# Reading the interface between a minibinder and a DUF2203 protein

The surface this binder covers is mostly helical, with hydrophobic side chains set among charged ones and a neighbouring loop that carries aromatic rings. It belongs to a bacterial DUF2203 domain-containing protein, and the binder is an 87-residue helical miniprotein.

Target: MDHEDLVIFKRMFTPQQANKRLPLVKKIVGEIIEKGQLIRKKLNQSEVDDELRQECAGLEAEINTLMNELEELGCFYKDWNFTIGLVDFPAVINGQKVFLCWRSDESFIRWYHPIEEGYASRKLIPENLLDD

Starting design: KKKKKKEVIKELLSMLKKGKKNKDKKIIMLALFMFRNVFANDKDSPEAVKMAEKIKRYVNQNFGDYDDLIDELIELLEKELEELEKE

Co-folded model of the target and the binder:
Amino acid sequence: MDHEDLVIFKRMFTPQQANKRLPLVKKIVGEIIEKGQLIRKKLNQSEVDDELRQECAGLEAEINTLMNELEELGCFYKDWNFTIGLVDFPAVINGQKVFLCWRSDESFIRWYHPIEEGYASRKLIPENLLDD
Amino acid sequence: KKKKKKEVIKELLSMLKKGKKNKDKKIIMLALFMFRNVFANDKDSPEAVKMAEKIKRYVNQNFGDYDDLIDELIELLEKELEELEKE
């Protein structure tokens, strides 16, 4: 077991616990996406100056702070395209360490995937684990 | 132009080297995003376009280990910067 795995799975969630955090997580992810889209917009401008570079560096620092806030809540930002937002929550399902997987356009967390895989491999969380 | 490209490359190299040294996946994620936005359609640098496509496939596969990819990108960017500084 790696030291990095111990840090990632230091906080584990049930589906109910992760869904309870979701309103705050939604807000943070929205800010990350907004700032990422702003970086994209600035980088697509044709004019060159040092101010553009500094503005992007400022936005990246803000995004990094927001990603740290998610990690303090125990979850991890995973959308490398900064388009819609994807968050993984460490969990255990059927005795296996997994990530609960939420995309920001989904009303609640209902998917998971093995730790060695990702979004494309996600499966539905068993209904009995989603019960209130 | 070339001045904007130089400044972006310098920033990207700083982010990638810091991210690699500190094992900071967050700054790496941002560097790859920024690289793709600047270089994915750069007709003056076919190698950068190819790298952007490789990164896109890597990111879409949700791959967890990207050390070799980061090293390739750093090498490419150092080459690009060296070429731009010659003239």

Every structure and outcome here is computed, and nothing has been measured at the bench. Each round makes one or two replacements in the working design, the best so far, and only predicted improvements carry forward.

## Round 1: M15W and F33M

Q: Evaluate M15W with F33M: better predicted binder, worse, or equivalent?

A: Much worse, with no reliable pose. In the starting design, M15 on the binder's first helix touches target E60, while F33 on the second rests against target G36, I39, R40, N81 and F82. Losing that well-surrounded ring could be costly, but so could adding a bulky tryptophan.

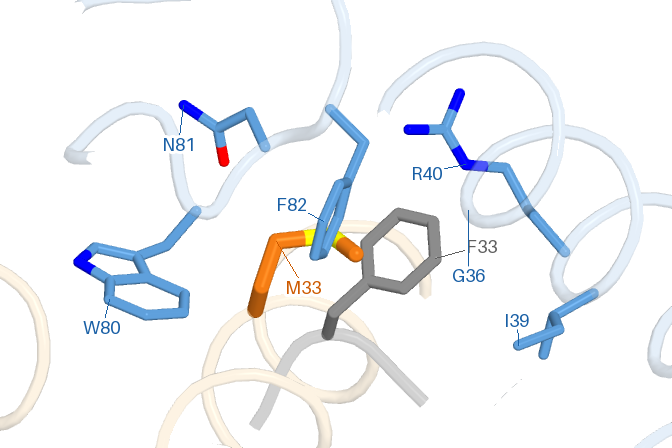
F33M beside target I39, R40 and F82, with the old side chain gray, the new one orange and target residues blue. Dashes in these pictures mark polar contacts in a single prediction; the text follows the consensus of the predictions, so the two can differ.

## Round 2: K4N

Q: How does K4N fare against the target, compared with the working design?

A: It is predicted to fare far better, and it carries forward. Near the start of the first helix, lysine hydrogen-bonds to the backbone of target L43 and Q45. Asparagine bonds to the backbone of target V48 instead and lies against V48 and D49. The shorter side chain may let the binder settle more snugly, since its V8, I28 and M34 also gain contacts.

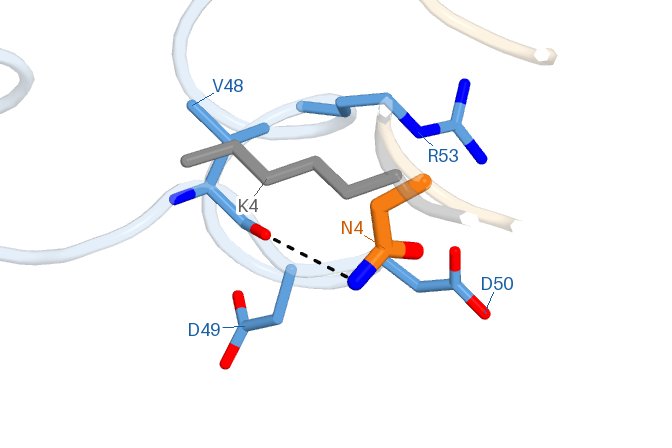
K4N near target V48 and D49, with the old binder laid onto the new pose.

## Round 3: E7R

Q: Is E7R a good idea or a bad idea for binding?

A: A bad idea here: predicted binding drops sharply. E7, on the first helix, leans on target R53, and the arginine variant has no dependable pose. Repulsion between arginines is conceivable, but there are no new contacts to confirm it.

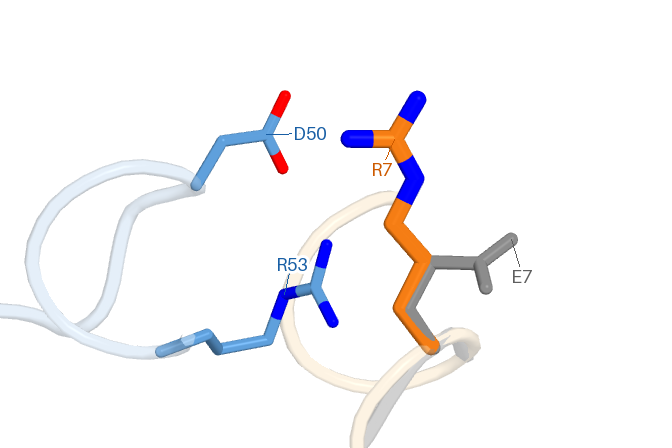
E7R near target D50 and R53, with the variant laid onto the earlier pose.

## Round 4: M15R and K26R

Q: With M15R and K26R, which way does predicted binding move?

A: Upward, and both replacements carry forward. M15 only grazes target E60, whereas arginine forms a salt bridge with it. On the second helix, R26 keeps lysine's links to target M67, N68 and E71, adds a hydrogen bond to the backbone of target N64, and reaches target W80. Arginine's broad charged tip suits such a cluster of partners, though the two replacements cannot be separated here. The pose also shifts, and binder N4 now bonds to target E47 instead of V48.

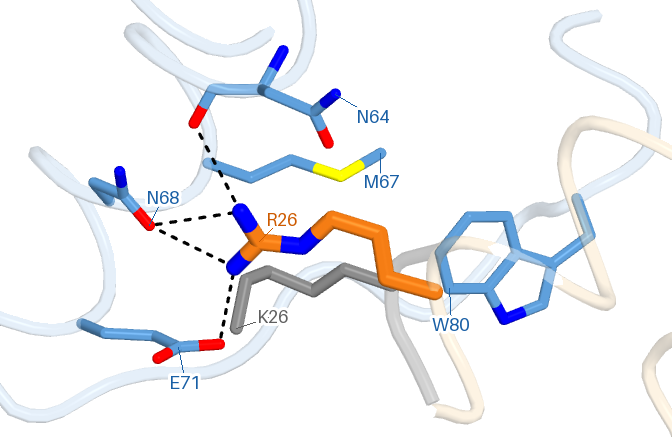
K26R among target N64, M67, N68, E71 and W80.

## Round 5: M29Y

Q: Is M29Y a better predicted binder, a worse one, or equivalent?

A: Equivalent, so methionine stays. Both side chains lie against target W80 from the second helix, and the ring finds no additional partner.

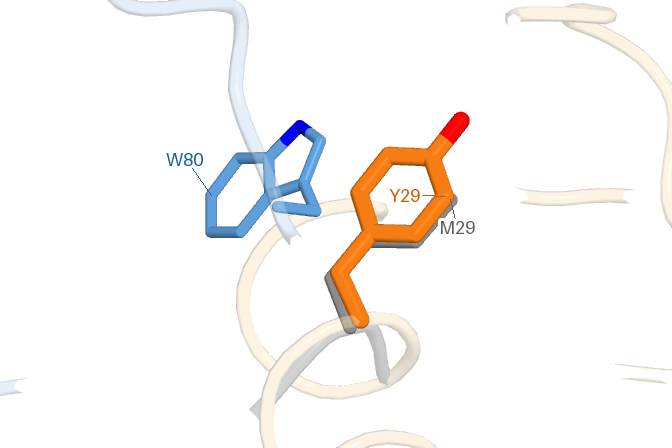
M29Y beside target W80.

## Round 6: R26M and N37D

Q: How does the variant with R26M and N37D fare?

A: Far worse in the prediction, which finds no convincing pose. Methionine cannot reproduce R26's hydrogen bonds or its salt bridge to target E71. Further along the second helix, aspartate puts a charge where N37 touches target R40 and L43. Either replacement could be responsible.

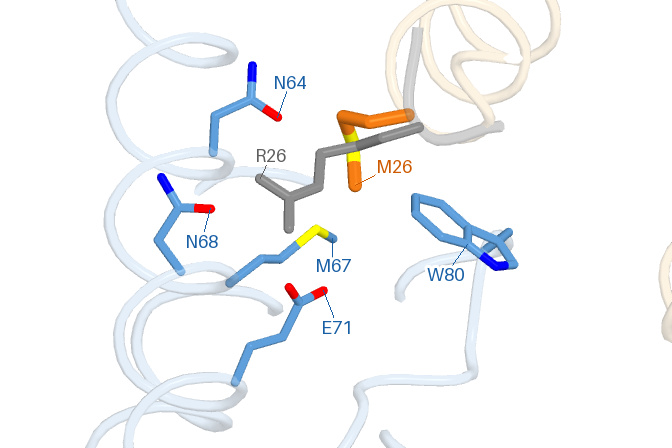
R26M near target N64, N68 and E71, with the variant laid onto the earlier pose.

## Round 7: E7R

Q: On the current working design, is E7R a good idea or a bad one?

A: Neither, really. Predicted binding holds steady, and E7 stays. The glutamate now only skims target D50 and R53. Arginine gains a salt bridge to D50, while binder E11 stops packing against R53. This replacement was heavily penalized in round 3, so its effect seems to depend on the surrounding sequence and pose.

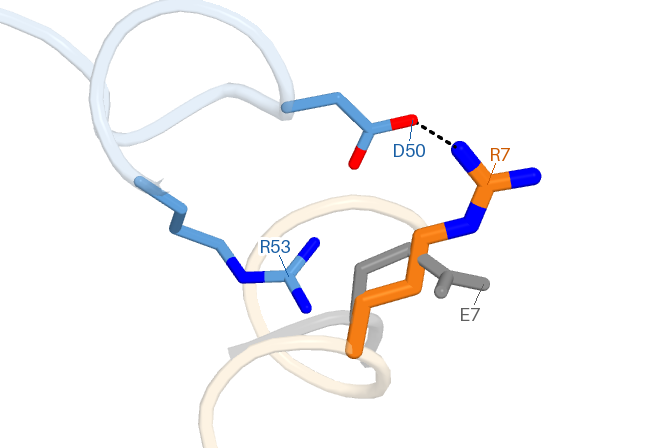
E7R beside target D50 and R53.

## Round 8: F33Y and R36I

Q: For F33Y with R36I, what is the direction of any predicted change?

A: Steeply downward, leaving no trustworthy pose. Tyrosine adds a hydroxyl to a ring that sits against target G36, I39, R40 and F82, where there may be little room for it. One turn along the helix, isoleucine cannot make R36's hydrogen bond to target N81. The pairing leaves the cause open.

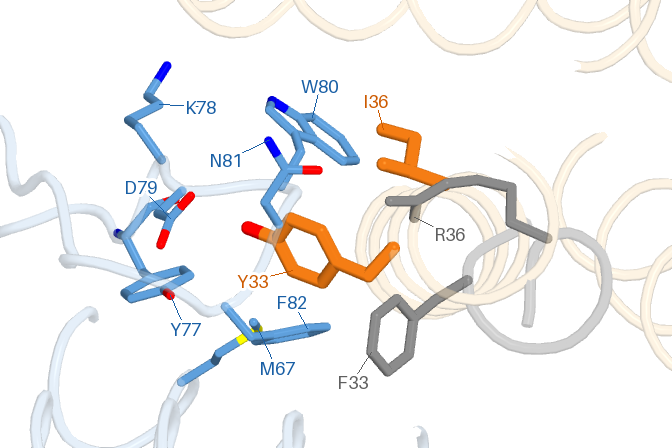
F33Y and R36I near target W80, N81 and F82.

## Round 9: M34S and V59Y

Q: Evaluate M34S with V59Y: is the predicted binder better, worse, or equivalent?

A: Worse. Serine trades M34's faint contacts with target L43 and R53 for a hydrogen bond to target E60. On the third helix, tyrosine touches target W80 just as valine does, but neighbouring binder N60 loses its hold on target D79. The extra bulk may disturb that edge, or the second helix may miss its methionine.

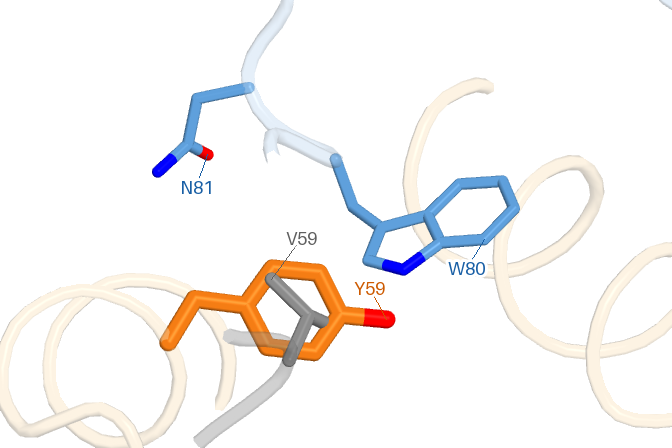
V59Y beside target W80 and N81.

## Round 10: R36V and N41E

Q: How do R36V and N41E fare against the working design?

A: About equally in the prediction, so neither is kept. Valine gives up the hydrogen bond to target N81. In the loop after the second helix, N41 brushes target N44, and glutamate finds no lasting partner. R36's bond looks dispensable, which shifts suspicion for round 8 toward F33Y without proving it.

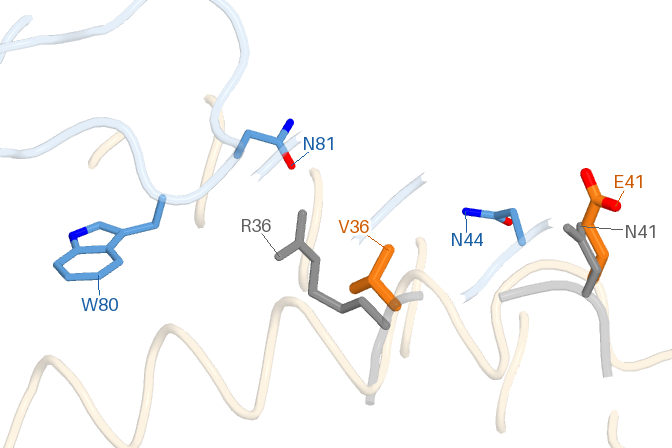
R36V and N41E near target N44, W80 and N81.

## Round 11: K1G and L30F

Q: Are K1G and L30F a good idea or a bad idea?

A: A good idea: predicted affinity rises, and both carry forward. At the binder's tip, lysine hardly meets target E47, while glycine bonds to it through the backbone. On the second helix, L30 touches target E60 and F82, whereas F30 spans target E60, I63 and W80. A larger ring plausibly fills this space better, although the gain belongs to the pair. Binder M34 also settles against target R53, and binder N60 switches to target N81.

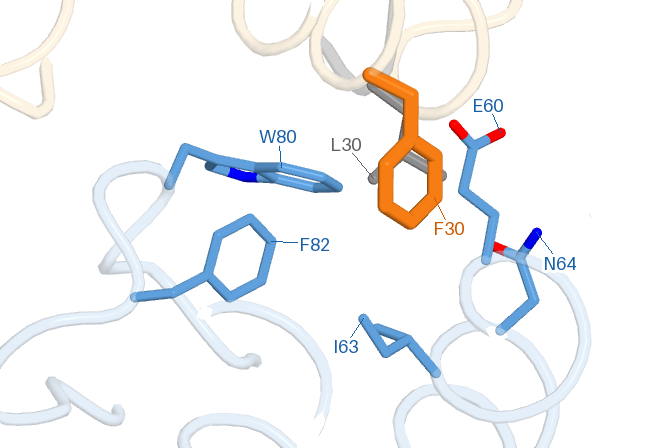
L30F among target E60, I63, W80 and F82.

## Round 12: R15A

Q: Which way does R15A move predicted binding?

A: Downward, so arginine stays. Alanine is too short and uncharged to keep the salt bridge to target E60, and it makes no stable contact. Binder N37 also loses a hydrogen bond to target N44. As a lone replacement, this is direct evidence that the prediction values R15, probably for its charge pairing.

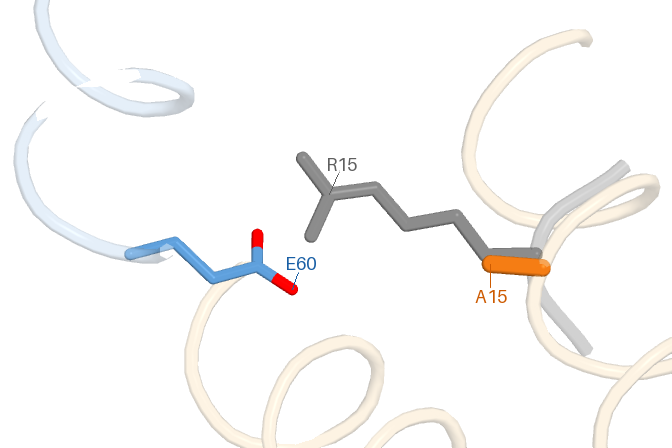
R15A beside target E60.

## Round 13: R26V and G64F

Q: Do R26V and G64F make a better, worse, or equivalent binder?

A: A much worse one, by prediction. Valine touches target E60, I63, N64 and M67 but forfeits R26's hydrogen bonds and its salt bridge to target E71. In a binder loop, G64 grazes target M1 and D2, and phenylalanine finds no firm contact. The pose shifts, and binder G1 and N4 both release target E47. As in round 6, losing R26 is a likely cause but is not isolated.

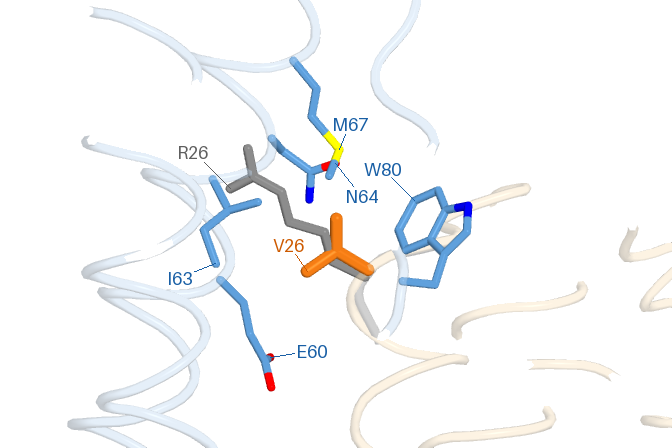
R26V near target I63, N64 and M67, with the old binder laid onto the new pose.

## Round 14: E7R and E11D

Q: How does the variant with E7R and E11D compare?

A: It is predicted to fare about equally, and neither is kept. R7 again pairs with target D50, while the shorter D11 loses glutamate's salt bridge to target R53. The gain and loss on this helix may cancel, or both may be minor.

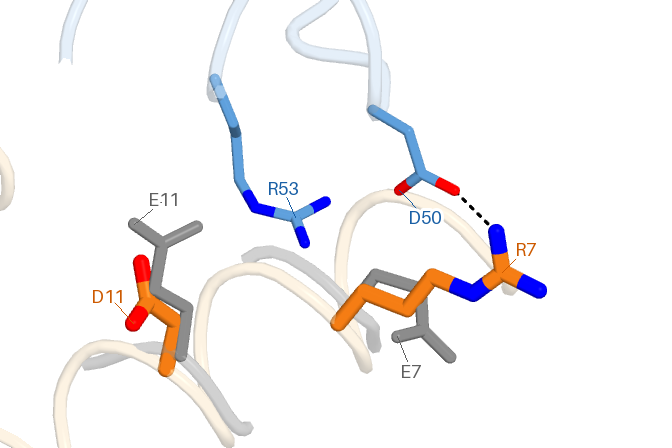
E7R and E11D beside target D50 and R53.

## Round 15: N37V and V38I

Q: N37V with V38I: good idea or bad idea?

A: Neither, as predicted binding holds level and the working design stands. V37 keeps asparagine's contacts with target R40 and L43 and still touches target N44, though without the hydrogen bond. I38 retains target L43 and extends to V48. This end of the second helix appears to accept modest hydrophobic changes.

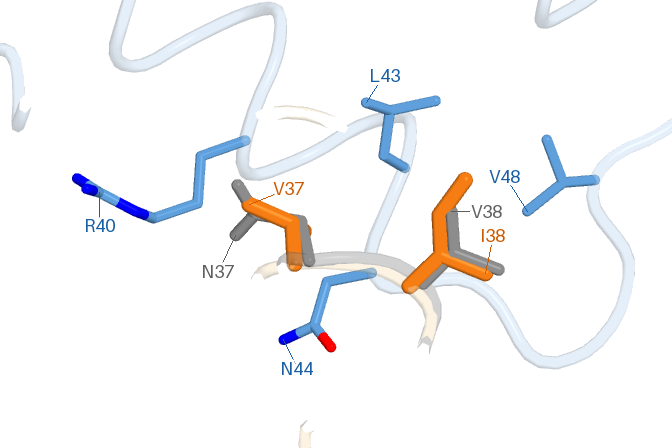
N37V and V38I near target R40, L43, N44 and V48.

## Round 16: N60A and E82K

Q: For N60A with E82K, does predicted binding move in either direction?

A: No, and neither carries forward. Alanine on the third helix drops the hydrogen bond to target N81, suggesting that it contributes little. Binder position 82, on the fourth helix, has no persistent target contact with either charge.

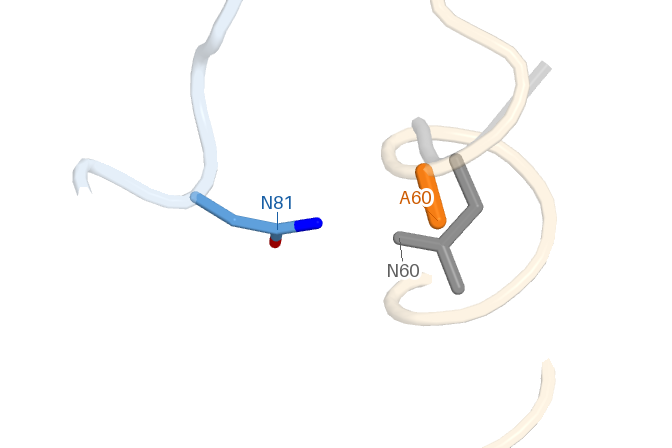
N60A beside target N81.

## Round 17: F30I and N37I

Q: Evaluate F30I with N37I: better predicted binder, worse, or equivalent?

A: Much worse, and both are dropped. I30 keeps only target E60, losing the ring's reach to I63 and W80. I37 retains target R40 and L43 but cannot hydrogen-bond to N44. Since round 15 tolerates losing that bond, position 30 is the likelier cause, though isoleucine's bulk at 37 could also matter.

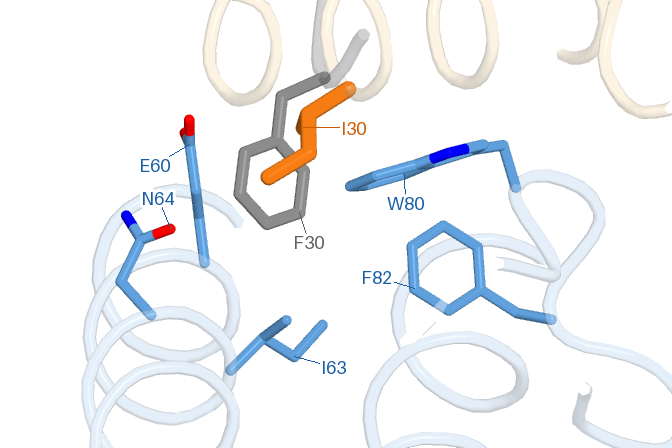
F30I among target E60, I63, W80 and F82.

## What this target wants

The best design comes from round 11 and carries K1G, K4N, M15R, K26R and L30F. It is predicted to bind far better than the start, with a confidently modelled interface.

Final design: GKKNKKEVIKELLSRLKKGKKNKDKRIIMFALFMFRNVFANDKDSPEAVKMAEKIKRYVNQNFGDYDDLIDELIELLEKELEELEKE

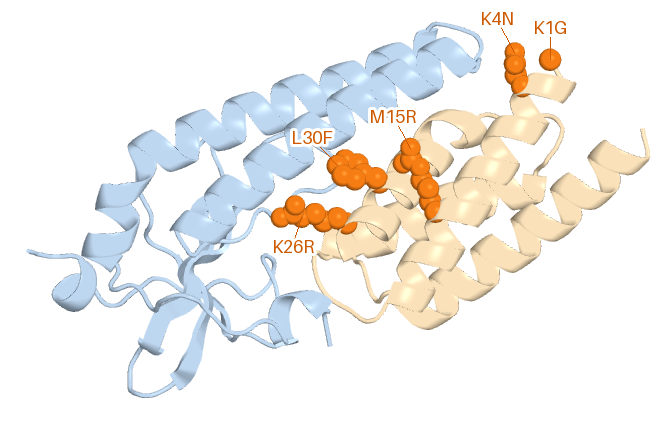
The final complex, with the target pale blue, the binder pale orange and side chains that differ from the start as orange spheres.

The predictions favor a hydrophobic centre on the binder's second helix, with F30 against target I63 and W80 and F33 against target I39, R40 and F82. Around it, they favor arginine at 15 for target E60 and at 26 for target N64, N68 and E71. At the binder's tip, asparagine at 4 suits the target loop from E47 to D49 and gives the clearest single gain.

Binder positions 29, 36 and 60 look more forgiving, and an added salt bridge from position 7 brings no predicted benefit. The changes to avoid are shortening R15 to alanine and, on the less certain evidence of paired replacements, putting a nonpolar residue at 26, isoleucine at 30, or methionine or tyrosine at 33.